# Nanobody design against CysO-cysteine peptidase

Target, CysO-cysteine peptidase from Planctomycetia: MGTPSYRPEGFAAPLEIPADVVEAMVAHCQREAPLECCGLLGGEPPRVSSFHPLRNAAASPTRYDADPRDLIAAVVDLRRRGAEILAIYHSHPRWAAVPSATDLRENHYGAVPRIIVSLLTEPPDVRVWRLEPESYEELAWSVVQPAGTALHDPHRAE

Starting nanobody, numbered sequentially rather than by an antibody scheme: QVQLVESGGGLVQAGGSLRLSCAASGITDENSVMGWYRQAPGKERELVAGIDLGNDGKYYADSVKGRFTISRDNAKNTVYLQMNSLKPEDTAVYYCAAYEFGPKVKEYWGQGTQVTVSS

Co-folded model of the target and the binder:
């Protein structure tokens, strides 16, 4: 389980995700199972500071299309914060946290890191990837302590 | 440099139709979402329709569902808003906006085009 070393050129530092954001992201994916879910994580590299769940317009257990209104709302919020998109996540309710051919073919987010949350195991497996048209590379990431960031978390409001 | 150029606005009678166009130059299709906003006098600007240029996903505000259709010309980075069954309350300045993904989201706006629906 070695974490790849930081790559100083052309690559972001290992993504740092607060524990409460990881929990919120996983909970969102579990609530939507058996359908795929998706969302954005925002912040200032390398630290995630915001969580933006998106509706899956495909309503499918094997693919996702982010709802455009939710997507626009999330990017407007990020711009107002002066923040960046640090990752896009989606779930694999019944498959490993490894990019599928569909994930590569339908990637419309460029080099933005992709988080895949697999619900195949308990606890869920969370892995981060850089997607290319015909290949992928796993990226290092870490869980960090919450910084007191106010997050919208629909799963905590149950 | 990204430019958004709207056209197709004008004066139309209630029940009529207009088609707005937004020609986008310099934008990257695969990493962009585009939308049409409108702002009536004394009102907040509202998003009425949106399209994800990467996967062709579409959004419509409840007030325009069934009457407005957003579409695009894949060859030209041009987005259209077909507006049918127009009502006086659709009167507004219509703005095209684009959001280009990257580490930082880039936001672009057109100058707006007036739509006036008379009874």
């Amino acid at each position: 389980m070695g974490t790849p070393s930081y790559r100083p050129e052309g690559f972001a530092a290992p993504l740092e995700i607060p524990a409460d954001v990881v929990e919120a992201m996983v909970a969102h994916c579990q609530r939507e199972a058996p359908l795929e879910c998706c969302g954005l994580l925002g912040g200032e590299p390398p630290r995630v500071s915001s969580f933006h769940p998106l509706r899956n317009a495909a309503a499918s257990p094997t693919r996702y299309d982010a709802d455009p209104r939710d997507l626009i709302a999330a990017v407007v919020d990020l711009r107002r914060r002066g923040a960046e998109i640090l990752a896009i996540y989606h779930s694999h309710p019944r498959w490993a946290a490894v990019p599928s051919a569909t994930d590569l073919r339908e990637n419309h987010y460029g080099a933005v890191p992709r988080i895949i949350v697999s619900l195949l195991t308990e606890p869920p497996d969370v892995r981060v990837w850089r997607l290319e048209p015909e290949s992928y590379e796993e990226l290092a990431w870490s869980v960090v302590q919450p910084a007191g960031t106010a997050l919208h978390d629909p799963h905590r409001a149950e | 440099q990204v430019q958004l150029v709207e056209s197709g606005g004008g004066l139309v009678q209630a029940g009529g139709s207009l088609r707005l166009s937004c020609a986008a130059s310099g934008i990257t299709d695969e990493n962009s979402v585009m939308g049409w906003y409108r702002q009536a006098p004394g009102k907040e600007r509202e998003l009425v329709a949106g399209i994800d240029l990467g996967n062709d996903g579409k959004y419509y505000a409840d007030s325009v569902k069934g009457r407005f259709t957003i579409s695009r010309d894949n060859a030209k980075n041009t987005v259209y808003l077909q507006m049918n069954s127009l009502k006086p309350e659709d009167t507004a300045v219509y703005y095209c906006a684009a959001y280009e993904f990257g580490p930082k989201v880039k936001e672009y706006w057109g100058q707006g085009t007036q739509v006036t629906v008379s009874s």

All structures and binding outcomes here are predictions from a modeled interface, not measurements.

## Around the target's Pro68–Arg79 helix

The first variant makes G54V/Y99V in the starting nanobody, the initial parent. Binder Gly54 in CDR2 grazes target His108, while Tyr99 in CDR3 rests on the target helix at Ile72, Val75 and Val76. For binding to the target, the pair is predicted to be unfavorable. No reliable pose emerges. Valine may be too short to cover the patch under position 99, though the lost glycine could also matter.

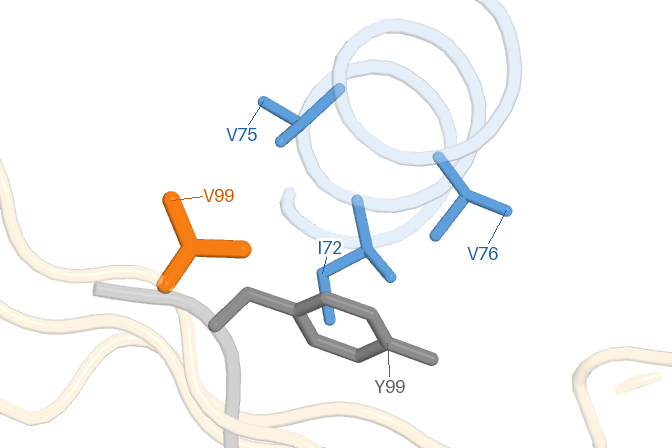
Y99V beside target Ile72, Val75 and Val76, with the old side chain gray, the new one orange and target residues blue. Here and below, any dashes link polar atoms that lie close in one sampled model; the text goes by what most predictions agree on, which may be fewer bonds.

N31L/Y99F removes that tyrosine's hydroxyl and replaces binder Asn31, which hydrogen-bonds to the backbone of target Gly110. The change decreases the binder's predicted affinity. The complex is too uncertain to assign contacts, but leucine's side chain cannot make asparagine's hydrogen bond, which is one possible cost.

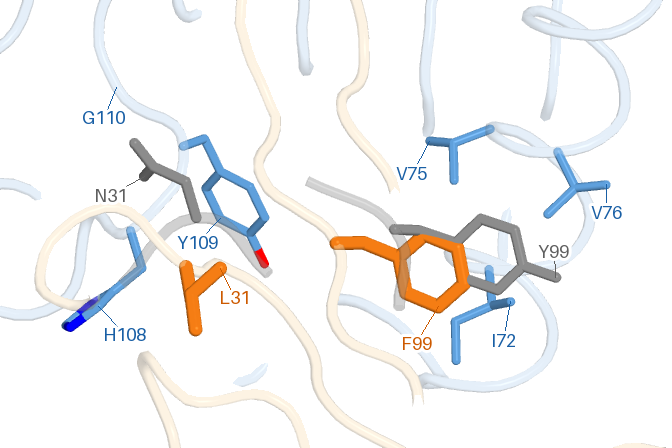
N31L/Y99F with target Ile72, Val75, Val76 and His108 to Gly110.

G50F adds an aromatic ring where binder Gly50 lightly brushes target Pro68 and Ile72. The expected consequence is weakened binding. The variant cannot be placed with confidence, perhaps because there is little room for a ring between CDR2 and the helix.

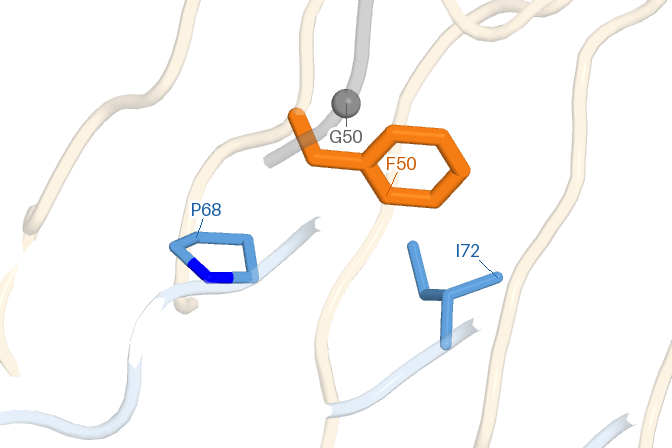
G50F with target Pro68 and Ile72.

V33R/V105L replaces two binder valines: Val33 lies against target Leu71 and Ile72, and Val105 against target Val75 and Ile85. The pair is computed to be strongly unfavorable, with no dependable pose. Burying arginine's charge among nonpolar side chains is a likely penalty, and the larger leucine may add to it.

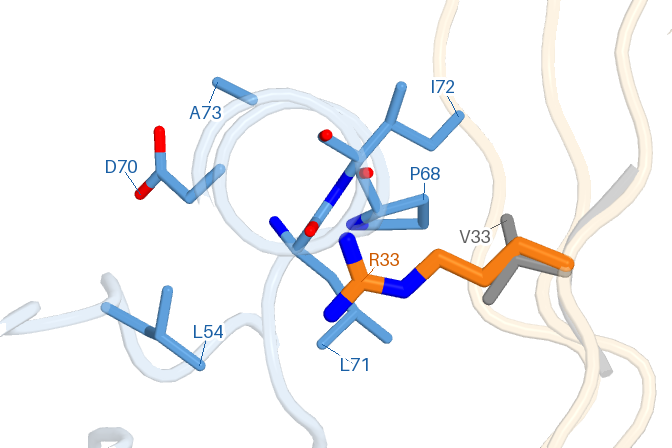
V33R overlaid on the parent's pose, near target Pro68, Asp70, Leu71 and Ile72.

G50M/G54S gives side chains to the binder glycines that skim target Pro68 and Ile72 (Gly50) and His108 (Gly54). The change lowers the nanobody's modeled affinity and leaves its placement uncertain. As with phenylalanine, crowding at position 50 is plausible, although the serine's effect cannot be separated out.

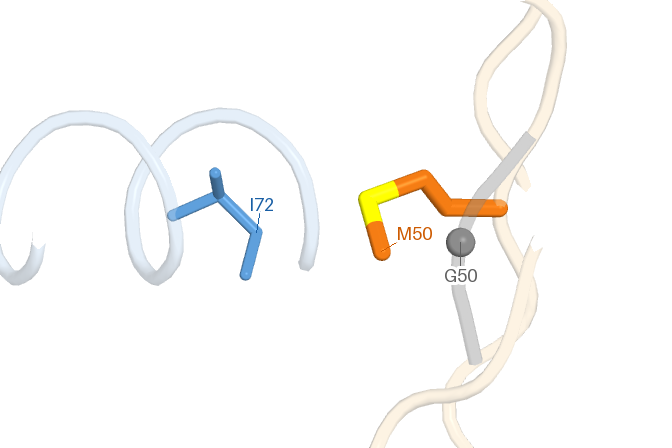
G50M beside target Ile72.

Y59R/Y99W alters binder Tyr59, which leans on target Arg69, and binder Tyr99, over target Ile72, Val75 and Val76. The predicted consequence is greatly weakened binding, so the starting design remains the parent. No trustworthy complex is obtained. The new arginine may repel target Arg69, and tryptophan may be too broad for the helix patch.

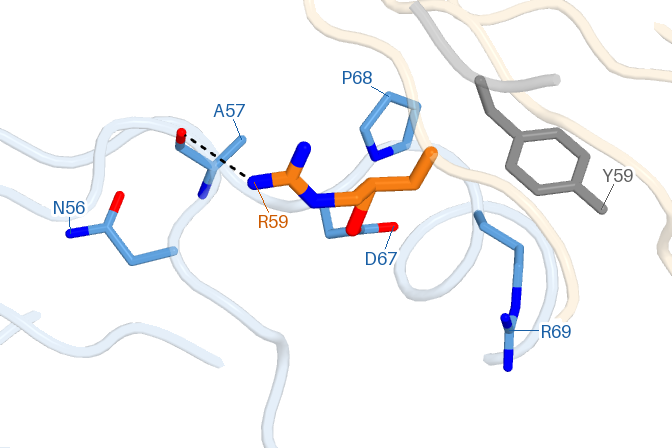
Y59R near target Asp67, Pro68 and Arg69.

## CDR3 and the target's Glu84–Ile85 strand

P103V/K106E changes two binder residues with little direct contact. Pro103 only grazes target Glu84 and Ile85, and Lys106 has no consistent partner. The pair is predicted to be strongly favorable, and this variant becomes the parent.

Binder Val103 now meets target Glu9, while Glu106 just reaches target Arg79. These modest contacts do not fully explain so large a gain. Removing proline frees a backbone NH near the target strand, and reversing the charge should suit the nearby arginine, so either substitution could contribute.

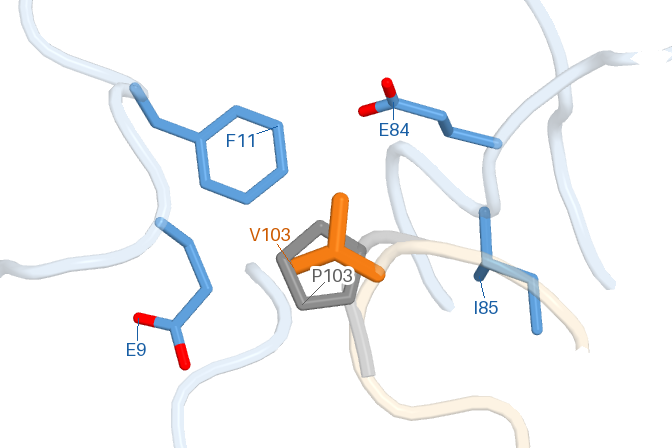
P103V with target Glu9, Phe11, Glu84 and Ile85.

F101P removes a binder ring nestled among target Leu71, Val75, Ile85 and Tyr109. The substitution sharply decreases predicted affinity, and no convincing pose results. Proline offers less nonpolar surface, but it also restricts the backbone and may bend CDR3 out of shape.

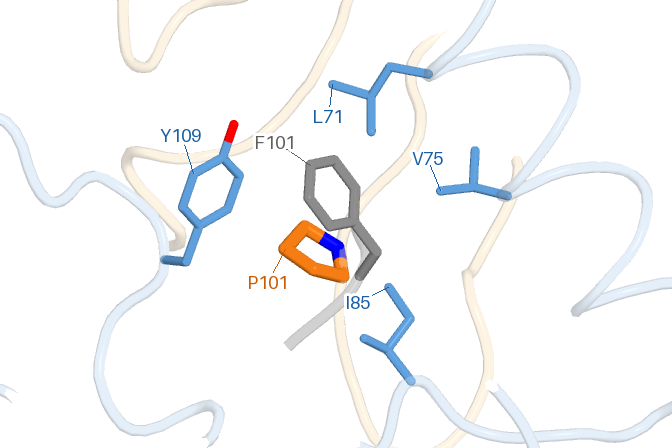
F101P overlaid on the parent's pose, with target Leu71, Val75, Ile85 and Tyr109.

F101L/V105E puts leucine in that same site and replaces binder Val105, which in this parent touches target Val75 and Arg79. The computed consequence is much weaker binding. The pose is unresolved. Although glutamate could in principle pair with target Arg79, its charge may sit badly against Val75, and the leucine's share of the loss is unknown.

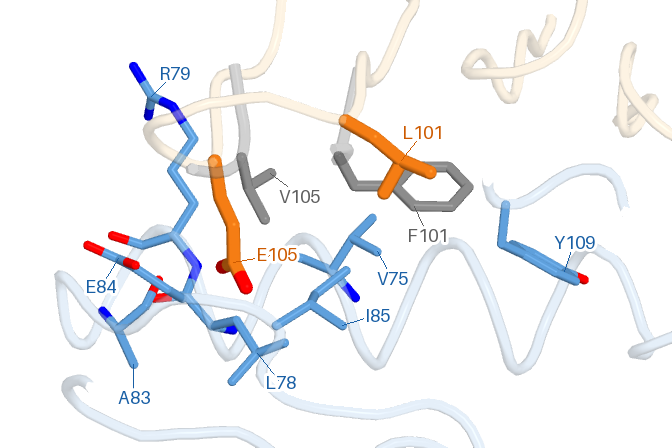
F101L/V105E overlaid on the parent's pose, near target Val75, Arg79, Glu84, Ile85 and Tyr109.

## CDR2 and the target loops

D52W/E106D changes binder Asp52, in faint contact with target Pro68, Leu71 and Tyr109, and shortens binder Glu106, at the edge of target Arg79. The pair has essentially no predicted effect on binding and is not carried forward.

Binder Trp52 lies against target Leu71, His108 and Tyr109, while Asp106 finds no lasting partner. The pose shifts: binder Tyr37 and Leu47 meet target Val76, with Leu47 leaving Ile72, and binder Tyr59 moves from target Arg69 to Ile72. Binder Asn55 also loses its hydrogen bond to target Asp65. The gains and losses appear to cancel.

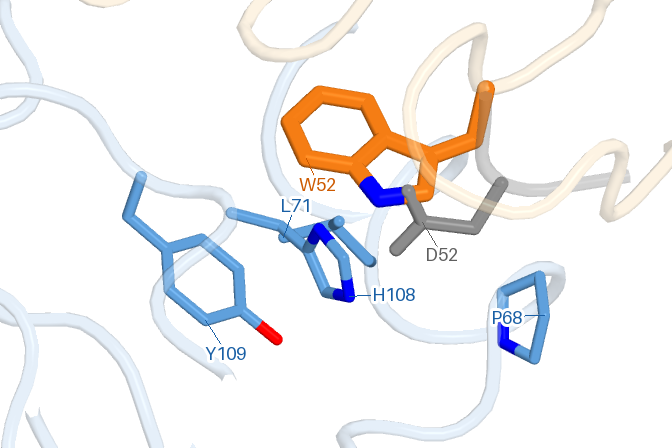
D52W with target Pro68, Leu71, His108 and Tyr109.

G57R places a long, positive side chain where binder Gly57 brushes target Pro68. The substitution increases the binder's predicted affinity and joins the parent.

Binder Arg57 forms a salt bridge with target Asp65, hydrogen-bonds to the backbone of target Ala57, and lies along Ala57, Ala58 and Pro68. These contacts seem to outweigh the like charge of nearby target Arg63. Elsewhere, new hydrogen bonds link binder Asn31 to the backbone of target Tyr109, and the backbone of binder Val105 to target Arg79.

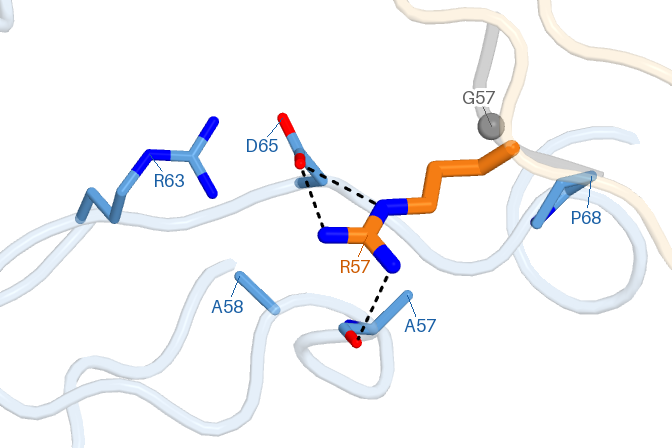
G57R with target Ala57, Ala58, Arg63, Asp65 and Pro68.

## CDR3 between helix and strand

Y99F/V105F puts phenylalanine at two binder positions. Tyr99 covers target Ile72, Val75 and Val76, and Val105 contacts target Val75 and Arg79. The expected consequence is severely weakened binding, without a reliable pose. A ring at position 105 may be too bulky for the space beside the helix, though this variant does not isolate it.

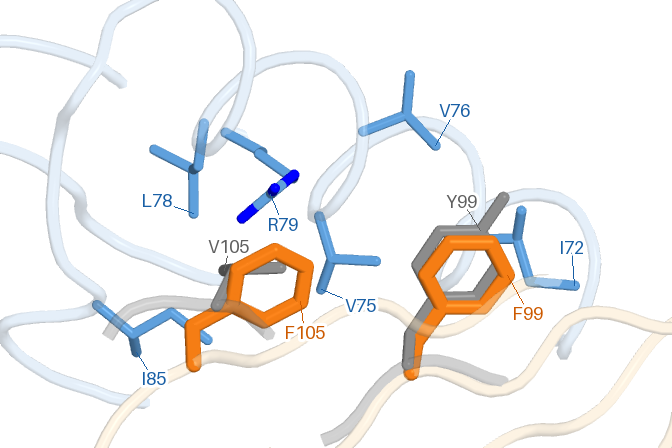
Y99F/V105F overlaid on the parent's pose, with target Ile72, Val75, Val76, Arg79 and Ile85.

Y99F/V103I pairs the same hydroxyl removal with a change at binder Val103, whose backbone hydrogen-bonds to that of target Ile85. This combination is predicted to be favorable and becomes the parent.

Binder Phe99 keeps the tyrosine's helix contacts, and Ile103 retains the backbone bond while adding contact with target Glu84. Target His108 gains a hydrogen bond with binder Asp52 and contact with Phe101, and binder Leu47 reaches target Arg69. Meanwhile, binder Glu30 and Asn31 lose contacts with the target's His108–Tyr109 loop. The hydroxyl thus looks dispensable, which suggests that the earlier Y99F variants suffered from their other substitutions. Neither substitution here can claim the gain alone.

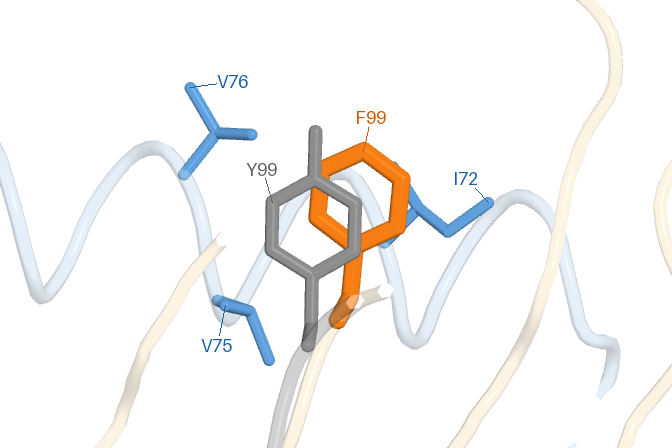
Y99F with target Ile72, Val75 and Val76.

F101V/V105P changes binder Phe101, now against target Leu71, His108 and Tyr109, and binder Val105, against target Val75, Leu78, Arg79 and Ile85. The modeled consequence is strengthened binding, and both substitutions are kept.

Binder Val101 still touches target Leu71 and Tyr109, so a ring is not essential in this setting. Binder Pro105 fits among target Val75, Arg79, Glu84 and Ile85 and keeps the backbone hydrogen bond to Arg79. Binder Asn55 gains contact with target His108, while binder Lys104 loses its salt bridge to target Glu84. Proline may hold the loop in a shape that suits the smaller Val101, but the two are only tested together.

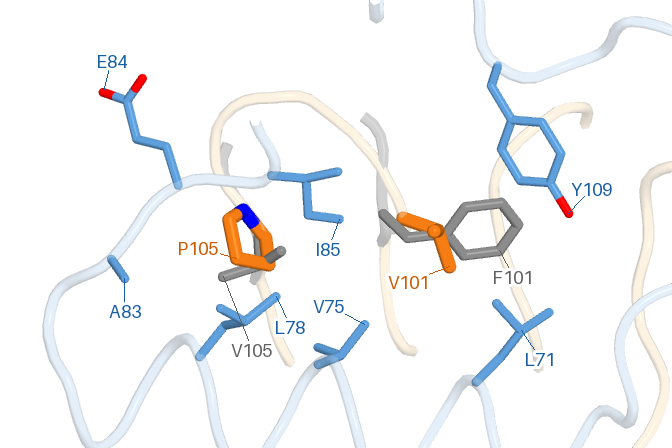
F101V/V105P with target Leu71, Val75, Glu84, Ile85 and Tyr109.

## Around target Leu71 and His108

V33M/N55Q lengthens two binder residues. Val33 sits on target Pro68, Leu71 and Ile72, and Asn55 hydrogen-bonds to target Asp65 and touches His108. The change greatly decreases computed affinity.

Binder Met33 keeps the same neighbors, but Gln55 retains only the contact with target His108. Binder Leu47 leaves target Ile72, and binder Arg57 loses its hydrogen bond to target Ala57. The longer side chains may disturb a close fit, and new contacts elsewhere with target Leu78 and Tyr109 apparently do not compensate.

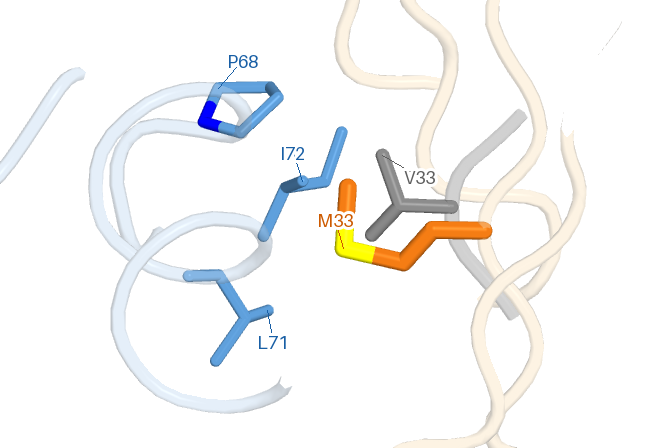
V33M with target Pro68, Leu71 and Ile72.

D52N/E100L removes two negative charges from the binder: Asp52 hydrogen-bonds to target His108, and Glu100 skims target Val75. The pair is predicted to be unfavorable, and the parent stands.

Binder Asn52 lacks that hydrogen bond and only grazes target Pro68, Leu71 and Tyr109, while Leu100 remains peripheral. CDR1 regains contacts with target His108 and Tyr109, but binder Arg57 loses its hydrogen bond to target Ala57, and binder Glu106 its salt bridge to target Arg79. The lost polar contacts probably dominate.

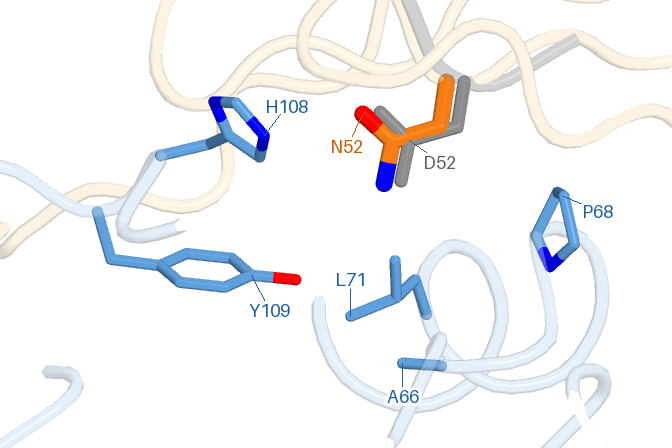
D52N with target Pro68, Leu71, His108 and Tyr109.

## The whole interface

The best design carries G57R/Y99F/F101V/P103I/V105P/K106E. Its interface is modeled with confidence, and it is predicted to bind far better than the start.

Final nanobody: QVQLVESGGGLVQAGGSLRLSCAASGITDENSVMGWYRQAPGKERELVAGIDLGNDRKYYADSVKGRFTISRDNAKNTVYLQMNSLKPEDTAVYYCAAFEVGIKPEEYWGQGTQVTVSS

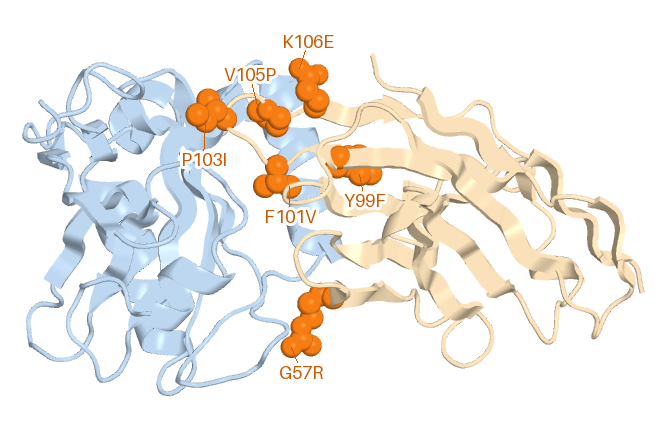
The final complex, with the target pale blue, the binder pale orange and side chains that differ from the start as orange spheres.

The predictions favor closely fitting nonpolar side chains over the target helix, supplied by binder Val33, Leu47, Tyr59 and Phe99. Further along CDR3, they favor Val101 together with Pro105, and a branched residue at 103 whose backbone can pair with target Ile85.

Around this core, they favor complementary polar groups: binder Arg57 and Asn55 facing target Asp65, binder Asp52 facing target His108, and binder Glu106 and Glu107 facing target Arg79.

They argue most directly against bulk at binder position 50 and proline at 101. Paired substitutions also suggest avoiding long or charged side chains at 33 and 105, arginine at 59, and large size changes at 99.